# Substitutions in an antibody Fv against a Trm112 family protein

Target, a Trm112 family protein from Nitrospirota: MSLDPDLLAILCCPETKQGVTLADANLIQQVNAALGKGLVRNKANRLLVGQIEGGLIREDQKILYPIRGQIPVMLIEEGIPLEQILPVQ

Starting Fv, numbered sequentially along each chain: VH: EVQLVESGGGLVQPGRSLTLSCGASGFTSSNSVMHWVRQAPGKGLEWVSGIIVSTDAAGYADSVKGRFIISRDNAKNSLYLHMRSLTAEDTALYYCAKNRDSPNGVVEDLEYWGQGTLVTVSS VL: QSVLTQPPSVSAAPGQKVAISCSGSTSNIGKFYVSWYQQFPGTAPKLLLYDNNKRPSGIPDRFSGSKSGTSATLGITGLQTGDEAVYFCSTSSDIPLALLFGGGTKLTVL

The two are predicted to dock like this:
């Protein structure tokens, strides 16, 4: 998964303005495993089961914005809270 | 274009078992959840069970947990509902349903429905 | 008894408008999106609205929806006799994959 580096440099979280970076393959595998079990809701509380190709992780590591069809979904309501997948810190 | 066809309903005695089938066509199934929804005569709709097509992960209504099993045969593109320990409360028209196709992976809106297969549980 | 409460029936004359309510709680409508289904006698339900107020292809804009707090409303304007049907609201619950349905509202167009 790759994105235009110039696009990535200007993207930020629409809620907090934090920067985002491309999530690594291990995180995407964990997210996809949880999606396949019906355990994931986005911030709008919509149930998601579809596999994602990648995602942009917020600087604080708490929200993942999915990449679908090579397009980052940078809407507050579409963010995936990672507390559903990763252990609480 | 998506077609769902249920079969396997009929008259059964209480305590017996029955398996419903739903043949599906006209969709590619990677981001799909399929469901059984029932409607007792003269009553409303009740969700029974759902299954994630890609993984077979399943959920069940409390009223059927432990008695019903949802399953799929991917090669036949078929959905099943295996029903045990049937009671009169299970008498209903059973619909097979599938979520609306969504590029965002949202699966909670049932756009596609079959015509239903009737299960009557009576002595 | 349905978790989501709808009036059993509503009626209005052709050309008029109606609103059909759906009352839930903070554990369902208060946190999840609402869908509406239309069911004619002897037929399967049909998805009428999703995401509170969005129409699938083929549904005319005289069907509308809204959600406020723990309640949702289906609005129908320009009523036609062909709109006589039972209308069900639906939303999710905390049980994975589970859907809740209202008891249904029978619309009569007089």
């Amino acid at each position: 998964m790759s994105l235009d580096p110039d696009l990535l440099a200007i993207l930020c979280c629409p809620e907090t303005k934090q920067g985002v970076t491309l999530a690594d393959a291990n995180l995407i595998q964990q997210v996809n495993a949880a999606l396949g079990k019906g355990l994931v809701r986005n911030k709008a509380n919509r149930l998601l089961v579809g596999q994602i190709e990648g995602g942009l992780i917020r600087e604080d590591q708490k929200i993942l914005y999915p990449i679908r069809g090579q397009i980052p979904v940078m809407l507050i309501e579409e963010g995936i809270p990672l507390e559903q997948i990763l252990p609480v810190q | 274009e998506v077609q769902l066809v249920e079969s396997g309903g009929g008259l059964v005695q209480p305590g017996r078992s029955l398996t419903l089938s739903c043949g599906a066509s006209g969709f590619t199934s990677s981001n799909s959840v399929m469901h059984w929804v029932r409607q007792a005569p003269g009553k409303g709709l009740e969700w029974v069970s759902g299954i994630i097509v890609s993984t077979d992960a399943a959920g069940y209504a409390d009223s059927v947990k432990g008695r019903f099993i949802i399953s799929r045969d991917n090669a036949k593109n078929s959905l099943y509902l295996h029903m045990r320990s049937l009671t009169a409360e299970d008498t209903a028209l059973y619909y097979c349903a599938k979520n609306r196709d969504s590029p965002n992976g949202v699966v909670e809106d049932l756009e596609y429905w079959g015509q239903g297969t009737l299960v009557t549980v009576s002595s | 008894q349905s978790v989501l409460t709808q009036p059993p029936s509503v009626s209005a004359a052709p050309g008029q408008k109606v609103a059909i309510s759906c009352s839930g709680s903070t554990s369902n409508i208060g946190k999840f999106y609402v869908s509406w289904y239309q069911q004619f006698p002897g037929t399967a339900p049909k998805l009428l609205l999703y995401d509170n107020n969005k129409r699938p292809s083929g549904i005319p804009d005289r069907f509308s929806g809204s959600k406020s707090g723990t309640s949702a409303t289906l609005g129908i304007t320009g009523l036609q006799t062909g709109d006589e049907a039972v209308y069900f609201c639906s939303t999710s619950s905390d049980i994975p994959l589970a859907l809740l349905f209202g008891g249904g509202t029978k619309l009569t167009v007089l």

All structures and binding effects here are computed, not measured.

## Mutant 1

Problem: What do heavy A57W (CDR-H2) and heavy G105Q (CDR-H3) do to the starting design?

Solution: Predicted affinity increases, making this the running best. Heavy W57 rests against target K37, as alanine did. Where glycine only grazed the target, heavy Q105 packs against L48 and R68 and hydrogen-bonds to R68 and the backbones of V49 and Q51. This network probably helps, though neither substitution is tested alone.

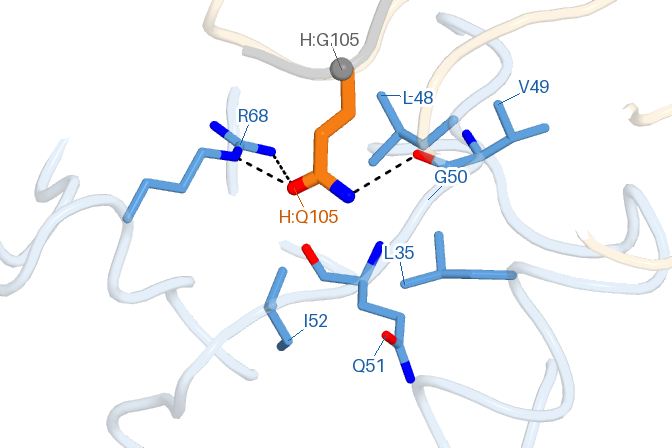
Heavy G105Q near target L48, V49, Q51 and R68, with the old side chain gray, the new orange and the target blue. Only one of the repeated predictions is pictured each time, with dashes for its possible hydrogen bonds; the text counts only contacts that most of the models share.

## Mutant 2

Problem: How do heavy E108F (CDR-H3) and light Y33S (CDR-L1) fare?

Solution: The pair is predicted to be severely damaging. Heavy E108 formed salt bridges with target R41 and R46, while light Y33 lay against A44 and R46. Removing both a charge and a ring here plausibly hurts, but the mutant cannot be placed reliably, so its contacts are unknown. As after any mutant that fails to improve, the running best stays.

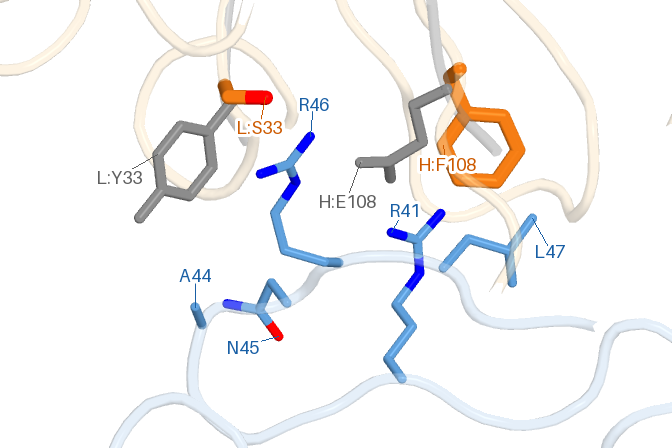
Heavy E108F and light Y33S, laid onto the earlier pose, near target R41, A44 and R46.

## Mutant 3

Problem: What follows from heavy V33A (CDR-H1) with heavy E108Q?

Solution: These are predicted to be tolerated, with essentially no change. Heavy A33 loses valine's contact with target V49, and neutral heavy Q108 loses both salt bridges. The binder shifts, bringing heavy N31 against target V49 and heavy W57 against target L39, which may compensate.

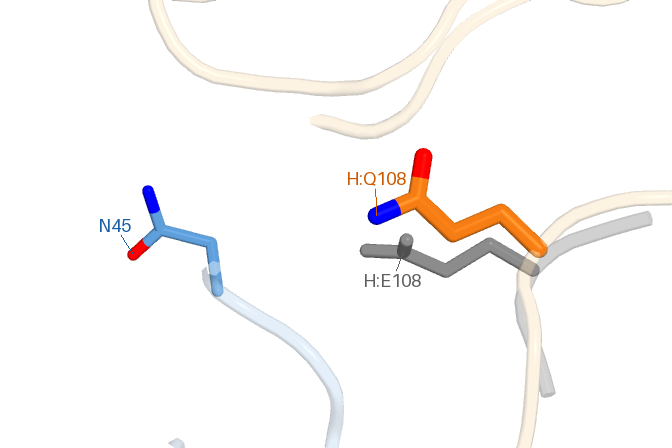
Heavy E108Q near target N45, with the old binder laid onto the new pose.

## Mutant 4

Problem: What if heavy E108Q accompanies light Y33F instead?

Solution: This mutant is predicted to bind worse. The salt bridges again disappear and the binder moves. Light F33 keeps its contact with target R46 but loses A44. Since heavy E108Q was predicted to be tolerated with another partner, the missing tyrosine hydroxyl may matter.

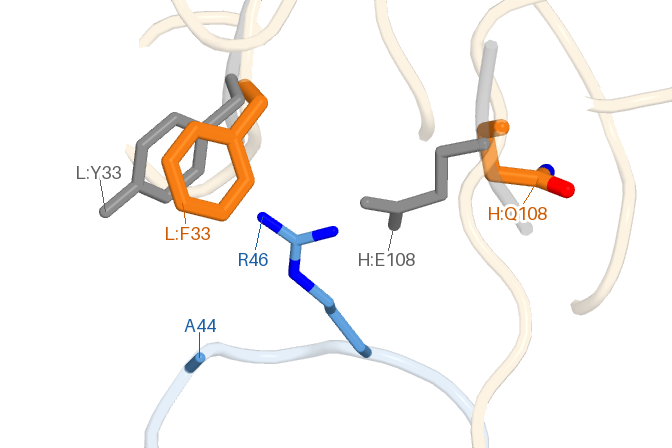
Heavy E108Q and light Y33F near target A44 and R46, with the old binder laid onto the new pose.

## Mutant 5

Problem: What is the effect of heavy N31P (CDR-H1) and heavy V106K (CDR-H3)?

Solution: Predicted affinity decreases. Heavy P31 turns a glancing contact into packing against target G50. Heavy K106 lies against target R46, as valine did, but brings a positive charge that may repel it. Neighbouring heavy Q105 also loses its backbone pairing with target V49.

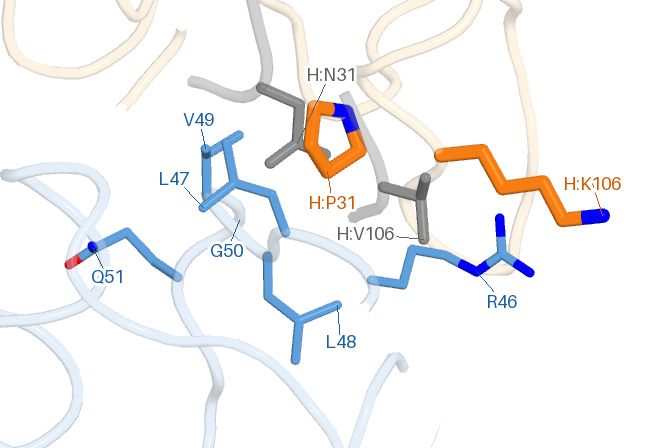
Heavy V106K and heavy N31P near target R46, V49 and G50.

## Mutant 6

Problem: How do heavy N104S and heavy E108D, both in CDR-H3, compare with the running best?

Solution: They are predicted to be advantageous, and both are kept. Heavy S104 preserves the backbone hydrogen bond to target R68. The shorter heavy D108 retains the salt bridge with target R46 but gives up R41 and L47. These contacts do not explain the gain.

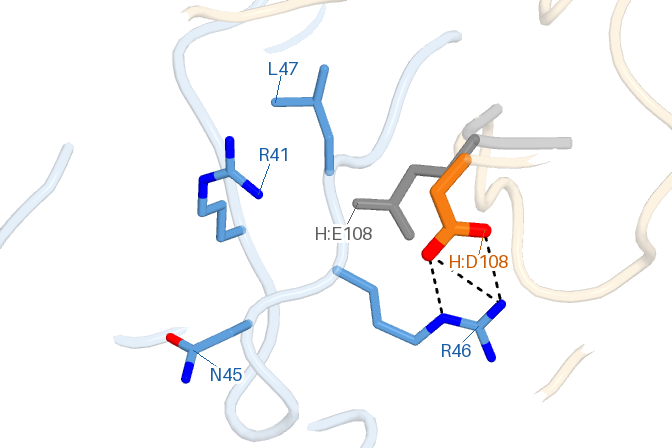
Heavy E108D near target R41, R46 and L47.

## Mutant 7

Problem: What happens with heavy T55I (CDR-H2) and heavy P103N (CDR-H3)?

Solution: Predicted affinity decreases sharply. Heavy I55 still touches target G36, in a helix, but lacks the hydroxyl to hydrogen-bond with its backbone. Heavy N103, like proline, only brushes target R68. The binder shifts, perhaps through the lost bond or a more flexible loop.

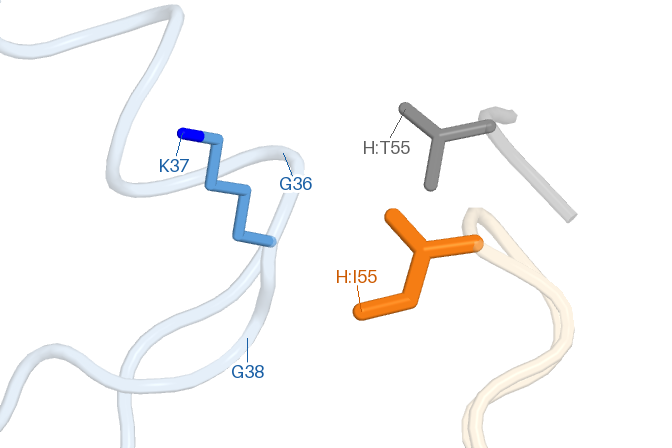
Heavy T55I near target G36, K37 and G38.

## Mutant 8

Problem: What comes of heavy S104H and light D51W (CDR-L2)?

Solution: The mutant is predicted to bind far worse. Heavy H104 keeps the backbone bond to target R68 and adds packing against E78. Light W51 touches target R46 but cannot form aspartate's salt bridge, a likely contributor to the decline.

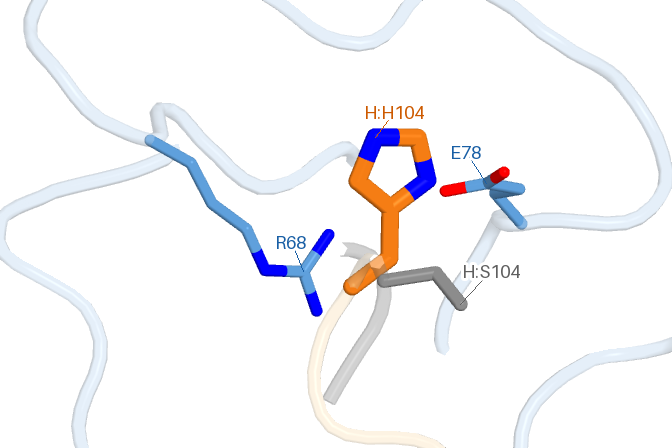
Heavy S104H near target R68 and E78.

## Mutant 9

Problem: How does the Fv respond to heavy I52M (CDR-H2) and light L97N (CDR-L3)?

Solution: A large decrease in affinity is predicted. Heavy I52 sat against target K37 and V49, and light L97 grazed target L47. Neither replacement holds a stable contact, and the binder moves. Flexible methionine and polar asparagine may suit these greasy surfaces poorly.

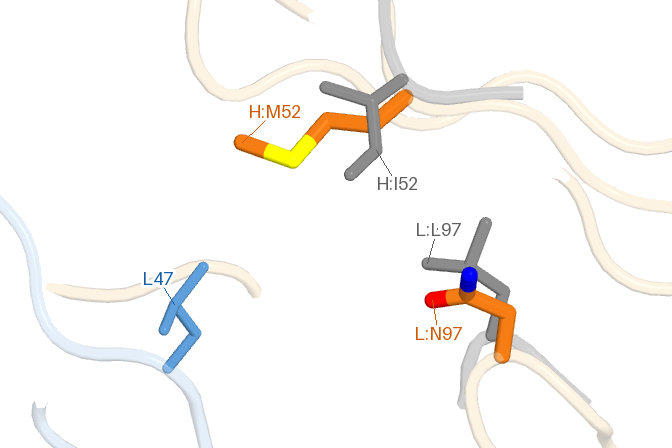
Heavy I52M and light L97N near target L47, with the old binder laid onto the new pose.

## Mutant 10

Problem: What do heavy S54E (CDR-H2) and light S93H (CDR-L3) change?

Solution: The mutant is predicted to bind better and becomes the running best. Heavy E54 just reaches target G50 and Q51, where serine had no lasting contact. Light H93 keeps the backbone bond to target R41, and heavy Q105 trades its bond to the target Q51 backbone for one to G50. Such small changes leave the gain unexplained.

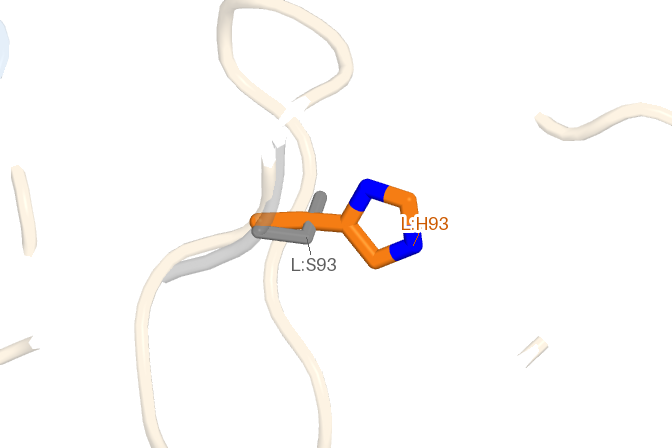
Light S93H, with no target residue close enough to draw.

## Mutant 11

Problem: What results from light S92K and light L97I, both in CDR-L3?

Solution: They are predicted to be highly damaging. Light K92 places a positive charge beside target R41, which serine only skimmed, so repulsion is plausible. Leucine at light 97 had come to pack against target L47, whereas isoleucine scarcely reaches it.

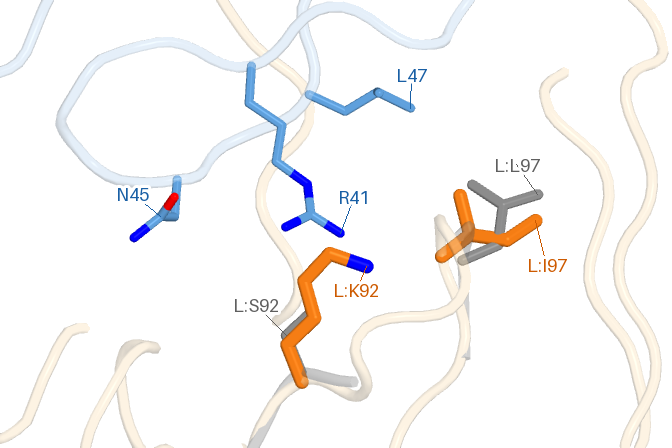
Light L97I and light S92K near target R41 and L47, with the old binder laid onto the new pose.

## Mutant 12

Problem: How do heavy V107L (CDR-H3) and light D94P (CDR-L3) fare?

Solution: Predicted affinity decreases greatly. Heavy V107 paired backbones with target L47 and packed against L47 and V49, but leucine lies against R46 instead. Heavy V106 takes over the pairing, suggesting that the loop slips along the target. Light P94 loses aspartate's faint contact with target R41.

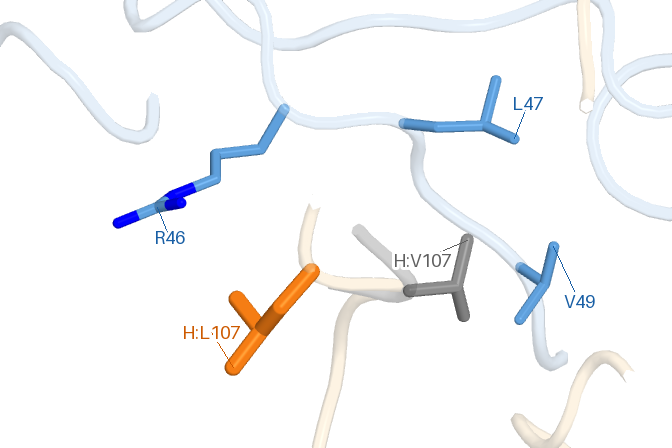
Heavy V107L near target R46, L47 and V49.

## Mutant 13

Problem: What is the effect of heavy P103F and heavy D109E, both in CDR-H3?

Solution: The pair is predicted to bind worse. Both old residues had only marginal contacts, whereas heavy F103 packs against target R68 and the longer heavy E109 forms a salt bridge with target R46. Light L97 loses its packing with target L47, and proline's rigidity may be missed.

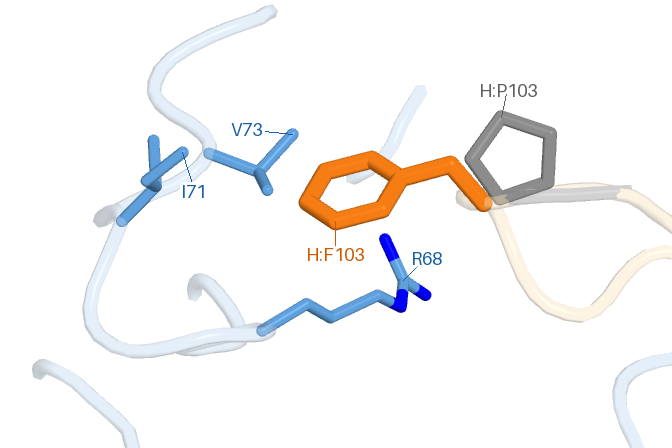
Heavy P103F near target R68, I71 and V73.

## Mutant 14

Problem: What if light L97I comes with light P96A (CDR-L3)?

Solution: Predicted affinity decreases. Light A96 gains a backbone hydrogen bond to target R41, which proline only grazed, and light I97 maintains packing with target L47. The contacts offer no clear cause.

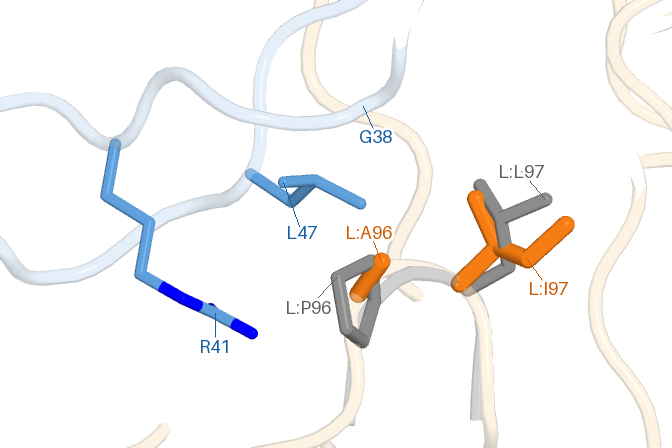
Light P96A and light L97I near target G38, R41 and L47.

## Mutant 15

Problem: What happens when heavy D109E joins light F32L (CDR-L1)?

Solution: This combination is predicted to be strongly damaging. Heavy E109 again forms a salt bridge with target R46, and light L32 touches target N45 as phenylalanine did. However, backbone bonds from heavy S104 to target R68 and heavy Q105 to target V49 disappear, which may outweigh the new bridge.

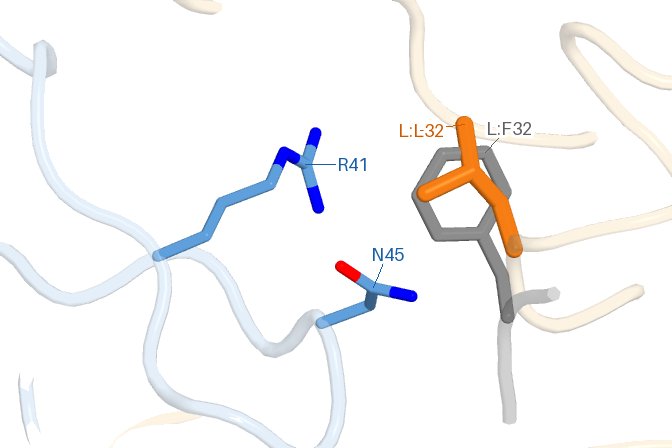
Light F32L near target R41 and N45.

## Mutant 16

Problem: What do heavy N31G and light F32W do?

Solution: The mutant is predicted to bind worse. Heavy G31, like asparagine, skims target V49 and G50. The larger light W32 adds target R41 to its N45 contact. Yet heavy S104 and Q105 again lose their backbone bonds to target R68 and V49, a possible cause.

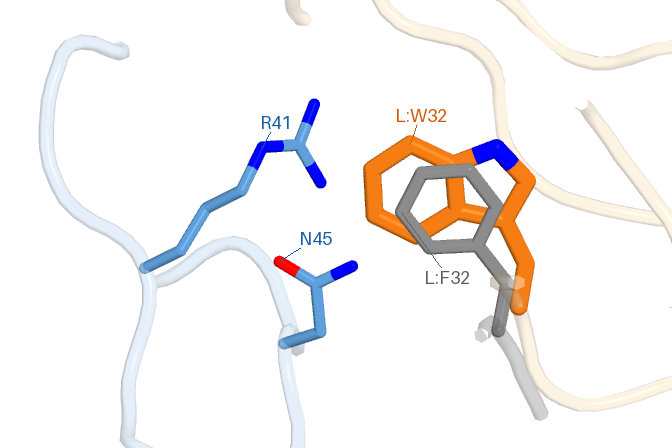
Light F32W near target R41 and N45.

## The final design

Mutant 10 is the overall best, carrying heavy S54E, A57W, N104S, G105Q and E108D, plus light S93H. It is predicted to bind far better than the start, with a confidently modelled interface.

Final sequence: VH: EVQLVESGGGLVQPGRSLTLSCGASGFTSSNSVMHWVRQAPGKGLEWVSGIIVETDWAGYADSVKGRFIISRDNAKNSLYLHMRSLTAEDTALYYCAKNRDSPSQVVDDLEYWGQGTLVTVSS VL: QSVLTQPPSVSAAPGQKVAISCSGSTSNIGKFYVSWYQQFPGTAPKLLLYDNNKRPSGIPDRFSGSKSGTSATLGITGLQTGDEAVYFCSTSHDIPLALLFGGGTKLTVL

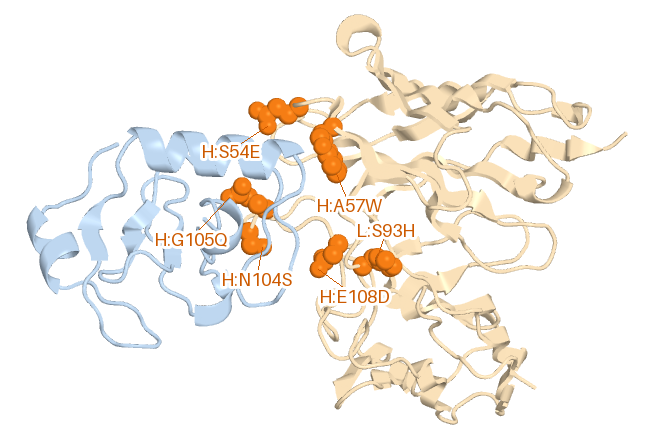
The final complex, with the target pale blue, the binder pale orange and changed side chains as orange spheres.

## What this target wants

Because substitutions came in pairs, individual preferences are inferences. The predictions favor a CDR-H3 that hydrogen-bonds along the target's L47–G50 loop and to R68, with glutamine at heavy 105 and compact valine at heavy 107. Around target R46, they favor aspartates at heavy 108 and light 51 and tyrosine at light 33, although the charge at heavy 108 is not always essential.

Hydrophobic heavy I52 and light L97 suit target V49 and L47. Heavy T55 offers a hydroxyl to the target G36 backbone, heavy W57 covers target K37, and light F32 rests against target N45.

The predictions disfavor adding lysine beside target R41 or R46, replacing proline at heavy 103 or light 96, and gaining side-chain contacts at the expense of CDR-H3's backbone bonds.